# An antibody Fv on a cyanobacterial TIR domain

The surface we are looking at belongs to a TIR domain-containing protein from Cyanobacteriota. The binder, an antibody Fv, covered the target's N-terminus, a helical face mixing charged and greasy side chains, a neighbouring strand and loop, and another helical stretch carrying lysines.

Here is the target: MKFDVFLCHNTEDKPLVKEIGEHLIDKRIIPWLDVWELRPGTSWQDTLEKQLKNIKSAAIFVGQSGIGPWQKVEIKGFILQFMERKLPVIPVILRNCAETPKIPPLLKDNIWVDFRDKDSDPMERLIWGIKGIRPPQLAPYLLH

And here is the starting Fv: VH: EVQLLESGGDLIQPGGSLRLSCAASGVTDGFDNMSWVRQAPGKGLEWVSIIIPGRLPYYADSVKGRFTISRDNSKNTLYLQMHSLRAEDTAVYYCARHGLGPGMDVWGKGTTVTVSS VL: DIVMTQSPSFLSASVGDRVTITCRASQGIDDNLAWYQQKPGKAPKLLIQAADILQSGVPSRFSGSGSGTEFTLTISSLQPEDFATYYCQQYDEEPFTFGQGTKVEIK

The two are predicted to dock like this:
């Protein structure tokens, strides 16, 4: 079973991430959501590592806390493996993020999506990051 | 805790139609991948269909064109619409949720469909 | 379709025995394999996924191994509650086919 994007987020941001996930589904992008439902005694890190070959990208959501999920040790290890495999890792700023978040140096050259900036067409930037295919008609809009 | 409960199983004549429902309760988010699995009396498990958000549904060849899987997220309910029923469709029908790994980690109790003259 | 073949179809063993059930895929499926336990009149229960990841609440006497085309489920010390039918399932590609099942009977 294969997934297009891992929607990595803090639990408090889940409602906003679900909203974005619904738009991704409408665009035929298959999300892998909700690592927080892992039962006690199941190693979700082992499960995630086993699924890495079946997941094509990761979106790392940063919301109201101002601290992204990469503060967690197990998430950092997963993201590094994605980057070693040259798969997309996309930092995504949610509209409830009040401050400019710090971008880790490893991700500074990545496509960065900011939902606070509606003029940038953040949903299309996210889709472009996930698919790796830049539509010609969107090229002028990516300068925002 | 997610719980699943199937309903709508019945005794029906060949060629008939039936709709199965699977009500989900507990914490759900509408992104779960959901399957129907059936088991004929005294037989093994047979995977029937899956709905994956973002993809077209997929069906086993034995039911393709006759069965339709769908979901109503507002009601947290999965459906299996069955048409042109045959004796070989006689089974207990389970709905199941796929977990992260992605084994079917939550199962309903099943609902029985009997197709007989 | 990927055909999943279990062996044996039946086995009879004593409490305390080591039991091994094998599952063979008609093509490579990496580690995309799950094992289920089903007791009479009950829904199946997920035991193992990704060939070797034990699910929460499953006793440690259960283990899985394999990749590619050959997989095993092992019960290191059979208990009376392990009387059940066991199914493998591949989830590499649709349709997500099951093996025919292995019925384990306690002597």
């Amino acid at each position: 079973m294969k997934f297009d994007v891992f929607l990595c987020h803090n639990t408090e941001d889940k409602p906003l991430v679900k909203e974005i996930g619904e738009h991704l589904i409408d665009k035929r992008i298959i999300p892998w959501l909700d690592v927080w439902e892992l039962r006690p005694g199941t190693s979700w890190q082992d499960t995630l590592e086993k699924q890495l070959k079946n997941i094509k990208s990761a979106a790392i959501f940063v919301g109201q806390s101002g601290i992204g999920p990469w503060q967690k040790v197990e998430i950092k290890g997963f993201i590094l493996q994605f980057m070693e495999r040259k798969l997309p890792v996309i930092p995504v700023i949610l509209r409830n993020c009040a401050e400019t978040p710090k971008i880790p140096p490893l991700l500074k050259d990545n496509i960065w999506v900011d939902f606070r900036d509606k003029d940038s067409d953040p949903m299309e930037r996210l889709i472009w990051g996930i698919k790796g295919i830049r539509p010609p008609q969107l090229a002028p809009y990516l300068l925002h | 805790e997610v719980q699943l409960l199937e309903s709508g199983g019945d005794l029906i004549q060949p060629g008939g139609s039936l709709r199965l429902s699977c009500a989900a309760s507990g914490v759900t988010d509408g992104f779960d991948n959901m399957s129907w699995v059936r088991q004929a009396p005294g037989k093994g498990l047979e995977w029937v269909s899956i709905i994956i958000p973002g993809r077209l549904p997929y069906y086993a060849d034995s039911v393709k064109g006759r069965f339709t899987i769908s979901r109503d997220n507002s009601k947290n309910t999965l459906y299996l619409q069955m048409h042109s029923l045959r004796a070989e469709d006689t089974a207990v029908y389970y709905c199941a949720r796929h977990g992260l790994g992605p084994g079917m980690d939550v199962w309903g109790k099943g609902t029985t469909v009997t197709v007989s003259s | 379709d990927i055909v999943m073949t279990q062996s044996p179809s039946f086995l009879s063993a004593s409490v305390g025995d080591r039991v091994t059930i094998t599952c063979r895929a008609s093509q490579g499926i990496d580690d995309n394999l799950a094992w289920y336990q089903q007791k009479p009149g009950k829904a199946p229960k997920l035991l193992i996924q990704a060939a070797d990841i034990l699910q929460s609440g499953v006793p440690s006497r259960f283990s899985g191994s394999g990749s590619g085309t050959e997989f095993t489920l092992t019960i290191s010390s059979l208990q009376p509650e392990d009387f059940a039918t066991y199914y493998c399932q591949q989830y590499d590609e649709e349709p997500f086919t099951f093996g025919q099942g292995t019925k384990v009977e306690i002597k």

Every structure and outcome here was computed, and none of it has experimental support. Binder residues carry HC for heavy chain or LC for light chain, numbered sequentially along each chain; residues without a prefix belong to the target. Each step was made on the best design so far, which I'll call the template, and compared with it.

## The heavy-chain loops across the helices

Step one paired HC F31→W with HC G101→L, and this variant's interface was predicted to bind far worse. HC F31, in CDR-H1, had rested on K18, G21, E22, I25, P31 and L33, a natural seat for an aromatic ring. HC G101, in CDR-H3, had only grazed T47 and Q51. Both mutations added bulk, but the variant could not be placed reliably, so there were no new contacts to inspect.

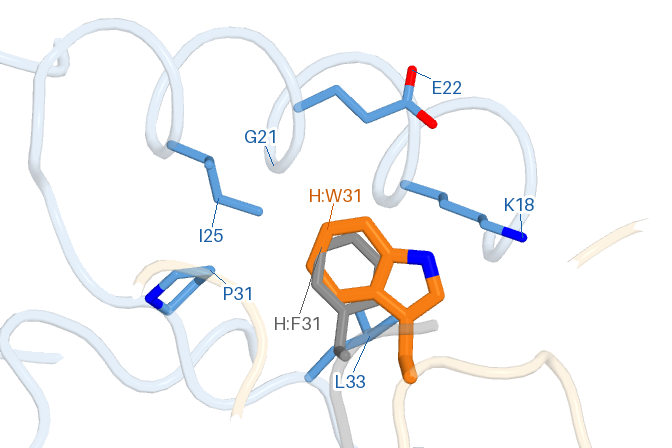
HC F31→W by K18, G21, E22, I25, P31 and L33, with the old side chain gray, the new one orange and target residues blue. Each close-up shows one of several predicted models, with close polar atoms joined by dashes; some don't hold up in repeat predictions, and the text doesn't count them.

Step two made HC G101→L alone, and the predicted interaction suffered badly. The light touch on T47 and Q51 gave way to an uncertain binding arrangement. So leucine was enough to unsettle this template, perhaps because the loop, as it then sat, needed glycine's flexibility or small size.

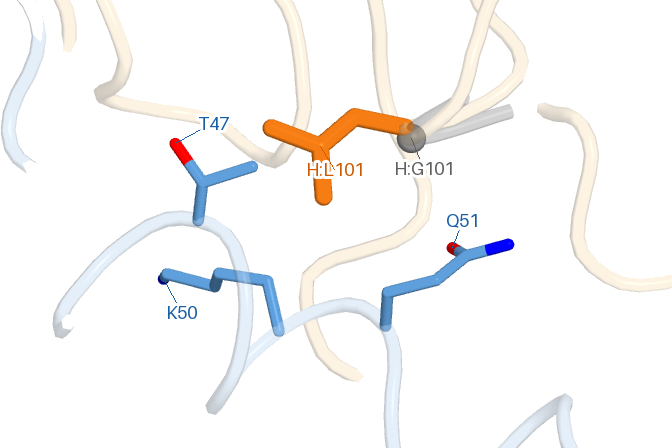
HC G101→L beside T47, K50 and Q51.

As for HC D29→N, in step three, the binder ended up with far worse predicted binding. This CDR-H1 aspartate had formed a salt bridge with K14, and had packed and made a backbone hydrogen bond with K18. Asparagine keeps the shape but drops the charge, and no dependable complex emerged. I infer that attraction to K14 outweighed any repulsion from nearby D34.

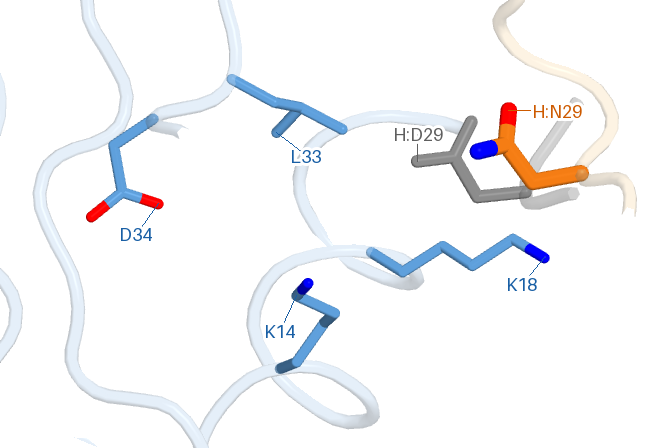
HC D29→N among K14, K18, L33 and D34.

When step four introduced HC R97→N, what we saw was much looser predicted binding. This arginine, at the base of CDR-H3, had no lasting contact with the target, and the variant had no trustworthy placement. The contacts don't explain that; possibly the arginine supported the loop's shape.

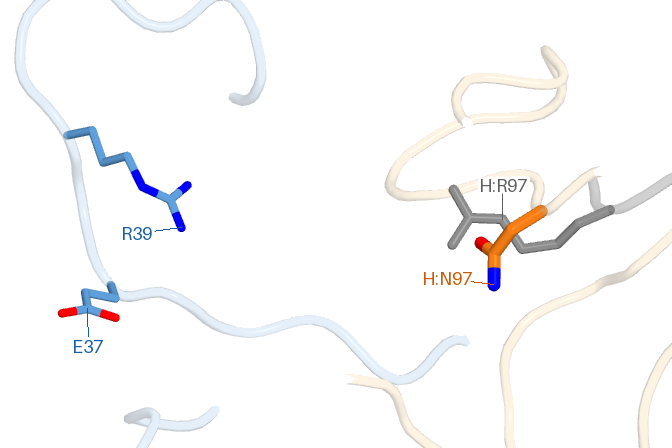
HC R97→N, shown with E37 and R39.

Step five introduced HC F31→W with HC G103→A, and what we got was a steep decline in predicted binding. The phenylalanine's seat between K18 and L33 could not be confirmed for tryptophan, because the whole complex became uncertain. HC G103, in CDR-H3, had not held on to the target, and we cannot say which mutation was responsible.

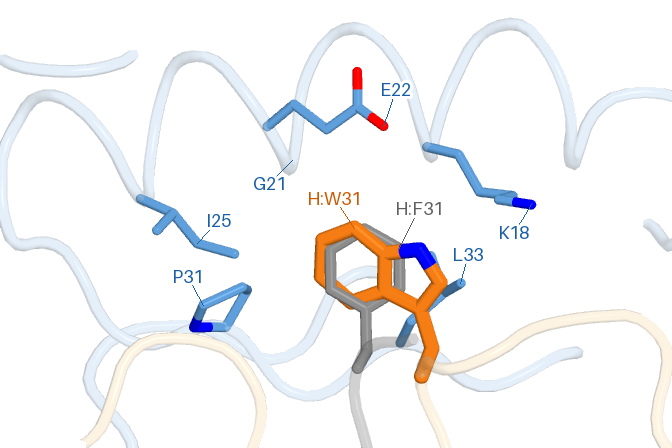
HC F31→W against K18, G21, E22, I25, P31 and L33.

For step six, HC F31→N with HC N33→V, the predicted affinity declined sharply. A small polar amide replaced the ring lying on I25, P31 and L33, while valine replaced a CDR-H1 asparagine that just brushed M1 and F3. Again the binder found no convincing position. Losing the ring is a plausible cause, though it was not isolated. After all this, the starting design was still the template.

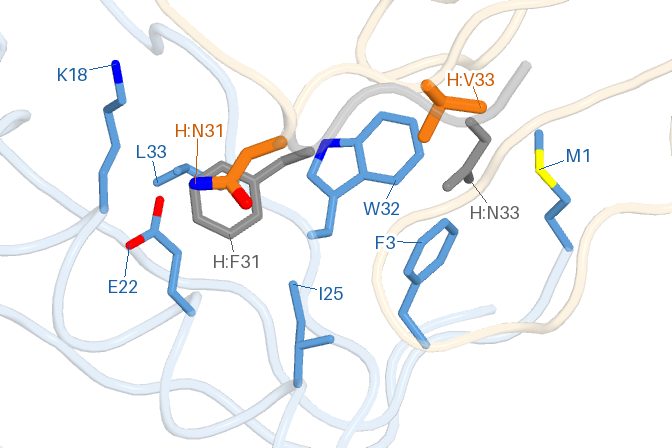
HC F31→N and HC N33→V with M1, F3, K18, E22, I25, W32 and L33.

## CDR-H2 and the light-chain edge

For HC P53→G, in step seven, the interface was predicted to bind better. The CDR-H2 proline had packed against I25, which glycine hardly reached, so the interest lay in the neighbours. HC R55 moved from I30 onto E22 and I25, and HC I52 gained packing on M1. Meanwhile HC H98 left M1, and HC D29 stopped packing on K18. Proline restricts the backbone, and removing it probably let the loop settle differently. This became the template.

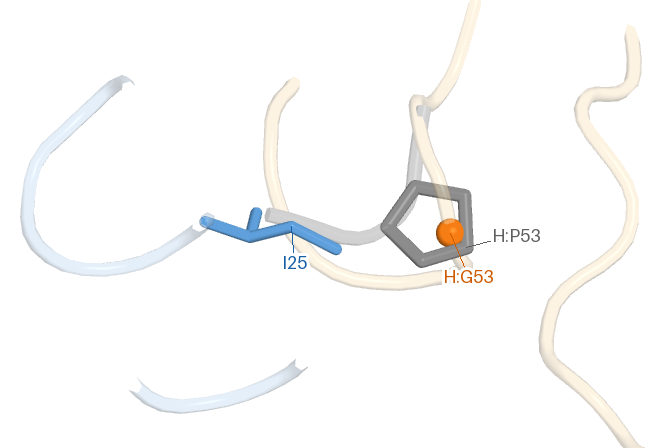
HC P53→G beside I25, with the old binder laid onto the new pose.

Step eight combined HC I50→F with LC D31→E, and the predicted interaction was essentially unaffected. In CDR-H2, phenylalanine leaned on M1, which isoleucine had scarcely met. In CDR-L1, glutamate kept the salt bridges to K50 and K53 and added packing on K50. However, HC D29 lost its backbone hydrogen bond to K18, and LC D92 its salt bridge with K2. Gains and losses may have cancelled, and the template stayed.

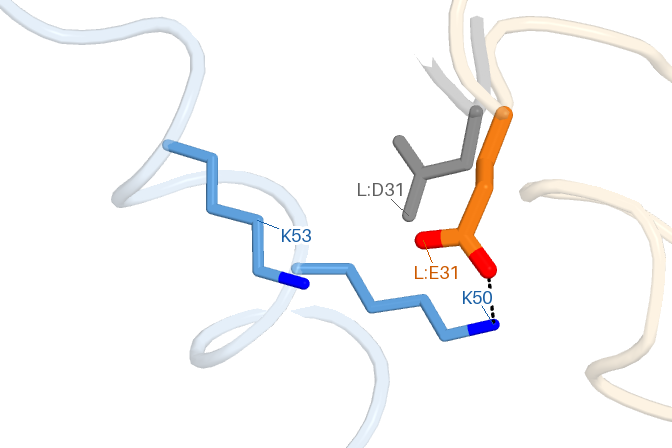
LC D31→E beside K50 and K53.

As for HC G101→K with LC I53→A, in step nine, the binder ended up binding worse in the prediction. Lysine packed on T47, and HC P102 gained contact with M1. But alanine in CDR-L2 kept only K50, where isoleucine had also covered D46. LC D31 lost its salt bridge to K50, LC A50 its packing there, and LC F96 its packing on M1. The shorter side chain may have loosened this edge, or the added positive charge may have been unwelcome near the target's lysines. Neither mutation was kept.

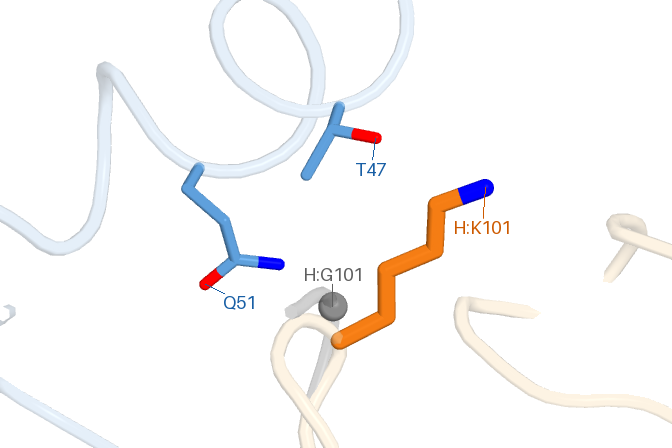
HC G101→K next to T47 and Q51.

## Around the target's strand and its flanking helices

When step ten introduced HC F31→W with HC G101→Q, we saw steady predicted binding. Tryptophan covered the same residues as phenylalanine. Glutamine packed on T47 and Q51 and hydrogen-bonded to the T47 backbone. HC D29 gained a salt bridge with K18 and HC P102 met M1, while HC L100 lost W44. Both larger side chains therefore fitted, without a net advantage, and the template was unchanged.

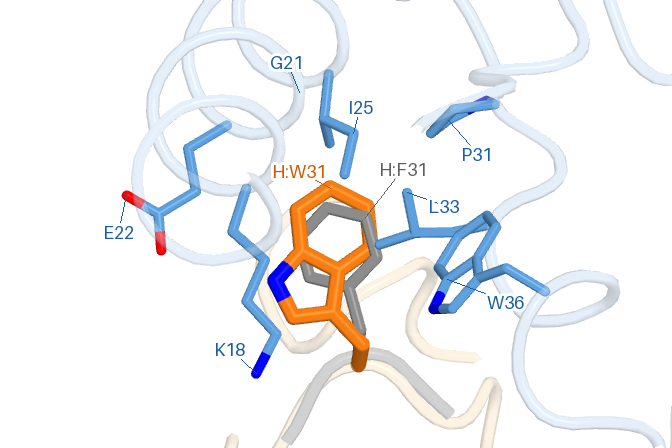
HC F31→W with K18, G21, E22, I25, P31, L33 and W36.

Step eleven introduced HC D29→I, HC R55→V and HC Y58→G, and what we got was a large drop in predicted binding. HC D29 had paired with K14, and HC R55 had paired with D26 while lying along E22 and I25. HC Y58, also in CDR-H2, had only skimmed R28 and I30. No credible complex was found. Hydrophobic replacements cannot make those salt bridges, which fits step three, but the blame cannot be divided.

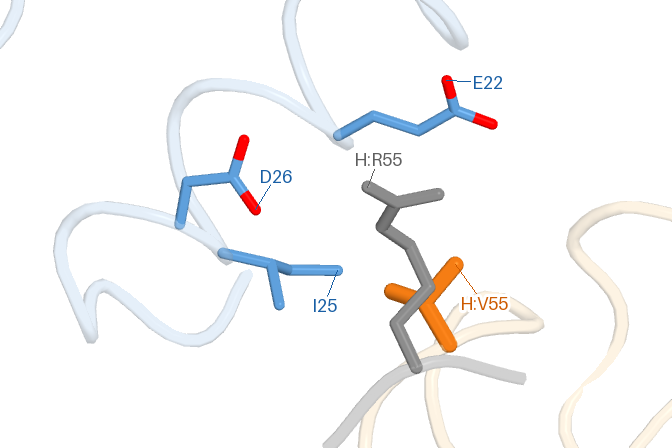
HC R55→V near E22, I25 and D26.

For step twelve, HC L100→Q with LC D30→Y, the predicted affinity declined steeply. The CDR-H3 leucine had packed on W32, D34 and W44, with a backbone hydrogen bond to W32. The CDR-L1 aspartate had formed a salt bridge with K2. The variant's position was unresolved; either a polar amide among tryptophans or the lost charge pair might account for it. The template again stayed.

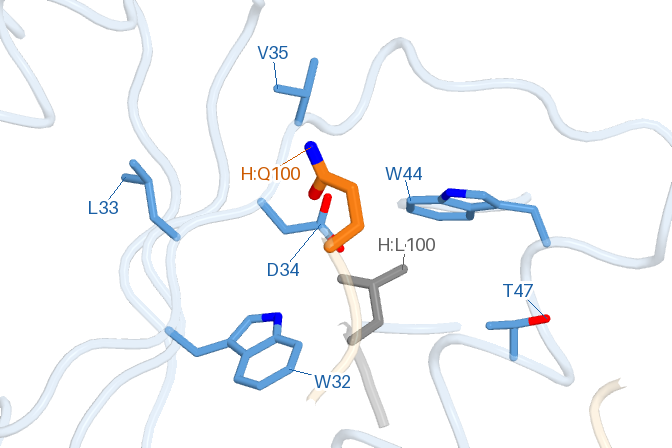
HC L100→Q amid W32, L33, D34, V35, W44 and T47.

For HC F31→W with HC G101→L, in step thirteen, the interface was predicted to bind better. Tryptophan held the aromatic seat, apart from E22, and leucine packed on T47 and Q51, where glycine had offered almost nothing. Notice that these were the very mutations of step one, with only HC P53→G different in the background. That earlier change may have let the binder sit so that the bulk fitted. Since tryptophan with glutamine was neutral, leucine seems the better partner at HC 101. This became the template.

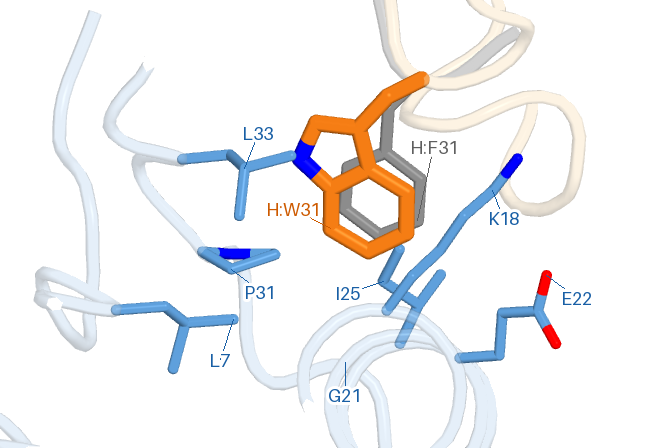
HC F31→W with L7, K18, G21, E22, I25, P31 and L33.

Step fourteen brought together HC L100→I, HC G103→A and LC D31→S, and the predicted interaction benefited. Isoleucine kept the packing and backbone hydrogen bond at W32, traded W44 for L38, and lost a backbone hydrogen bond to Q51. Alanine made no lasting target contact, though neighbouring HC P102 gained F3. Serine gave up the salt bridges to K50 and K53, barely reaching K50, and HC D29 came close to the like-charged E37. The contacts alone don't explain the gain. A better-settled CDR-H3 is possible, but no single mutation can take the credit. All three were kept.

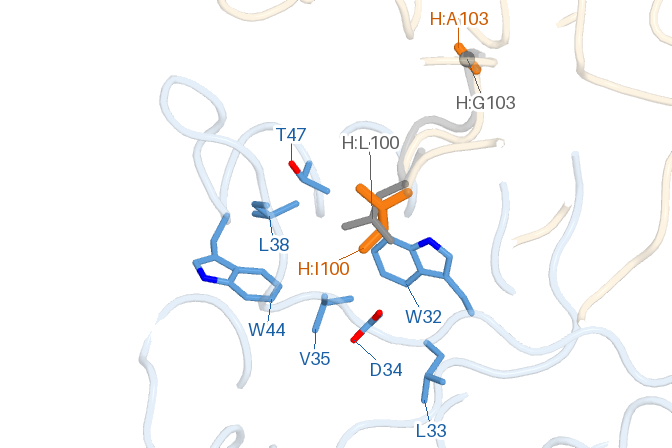
HC L100→I and HC G103→A with W32, L33, D34, V35, L38, W44 and T47.

## What the surface asks of a binder

That design was the best overall, with a confidently modelled interface and far better predicted binding than the start. It carried HC F31→W, P53→G, L100→I, G101→L and G103→A, plus LC D31→S.

Here is its sequence: VH: EVQLLESGGDLIQPGGSLRLSCAASGVTDGWDNMSWVRQAPGKGLEWVSIIIGGRLPYYADSVKGRFTISRDNSKNTLYLQMHSLRAEDTAVYYCARHGILPAMDVWGKGTTVTVSS VL: DIVMTQSPSFLSASVGDRVTITCRASQGIDSNLAWYQQKPGKAPKLLIQAADILQSGVPSRFSGSGSGTEFTLTISSLQPEDFATYYCQQYDEEPFTFGQGTKVEIK

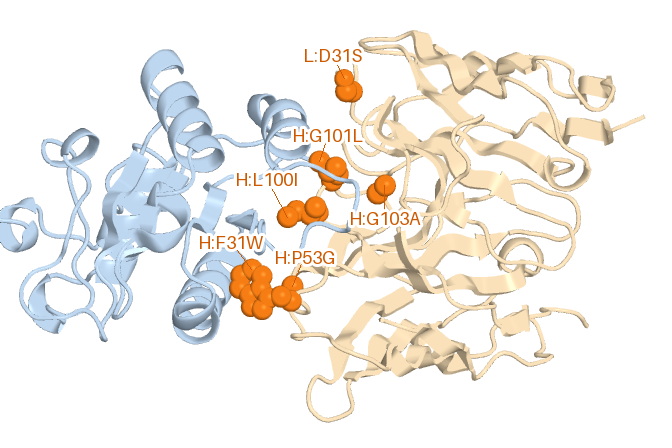
The whole final complex, with the target pale blue, the binder pale orange and side chains that differ from the start as orange spheres.

The predictions favored a hydrophobic centre: an aromatic ring at HC 31 over K18, G21, P31 and L33, and an aliphatic side chain at HC 100 against W32. They favored glycine at HC 53 and, with that in place, leucine at HC 101 on T47 and Q51.

Around that centre, the preferred designs matched charges: HC D29 with K14, HC R55 with D26, LC D30 and LC D92 with K2, and LC D52 with K50. LC I53 covered D46 and K50, while the backbones of LC Y91 and LC D92 held M1. The salt bridges from LC D31 appeared dispensable.

The predictions argued against neutralizing HC D29, swapping HC R97 for asparagine, or putting leucine at HC 101 while HC 53 remained proline. Less certainly, because those mutations came with others, they discouraged polar side chains at HC 31 and HC 100, lysine at HC 101, trimming LC I53, and removing the charges of HC R55 or LC D30.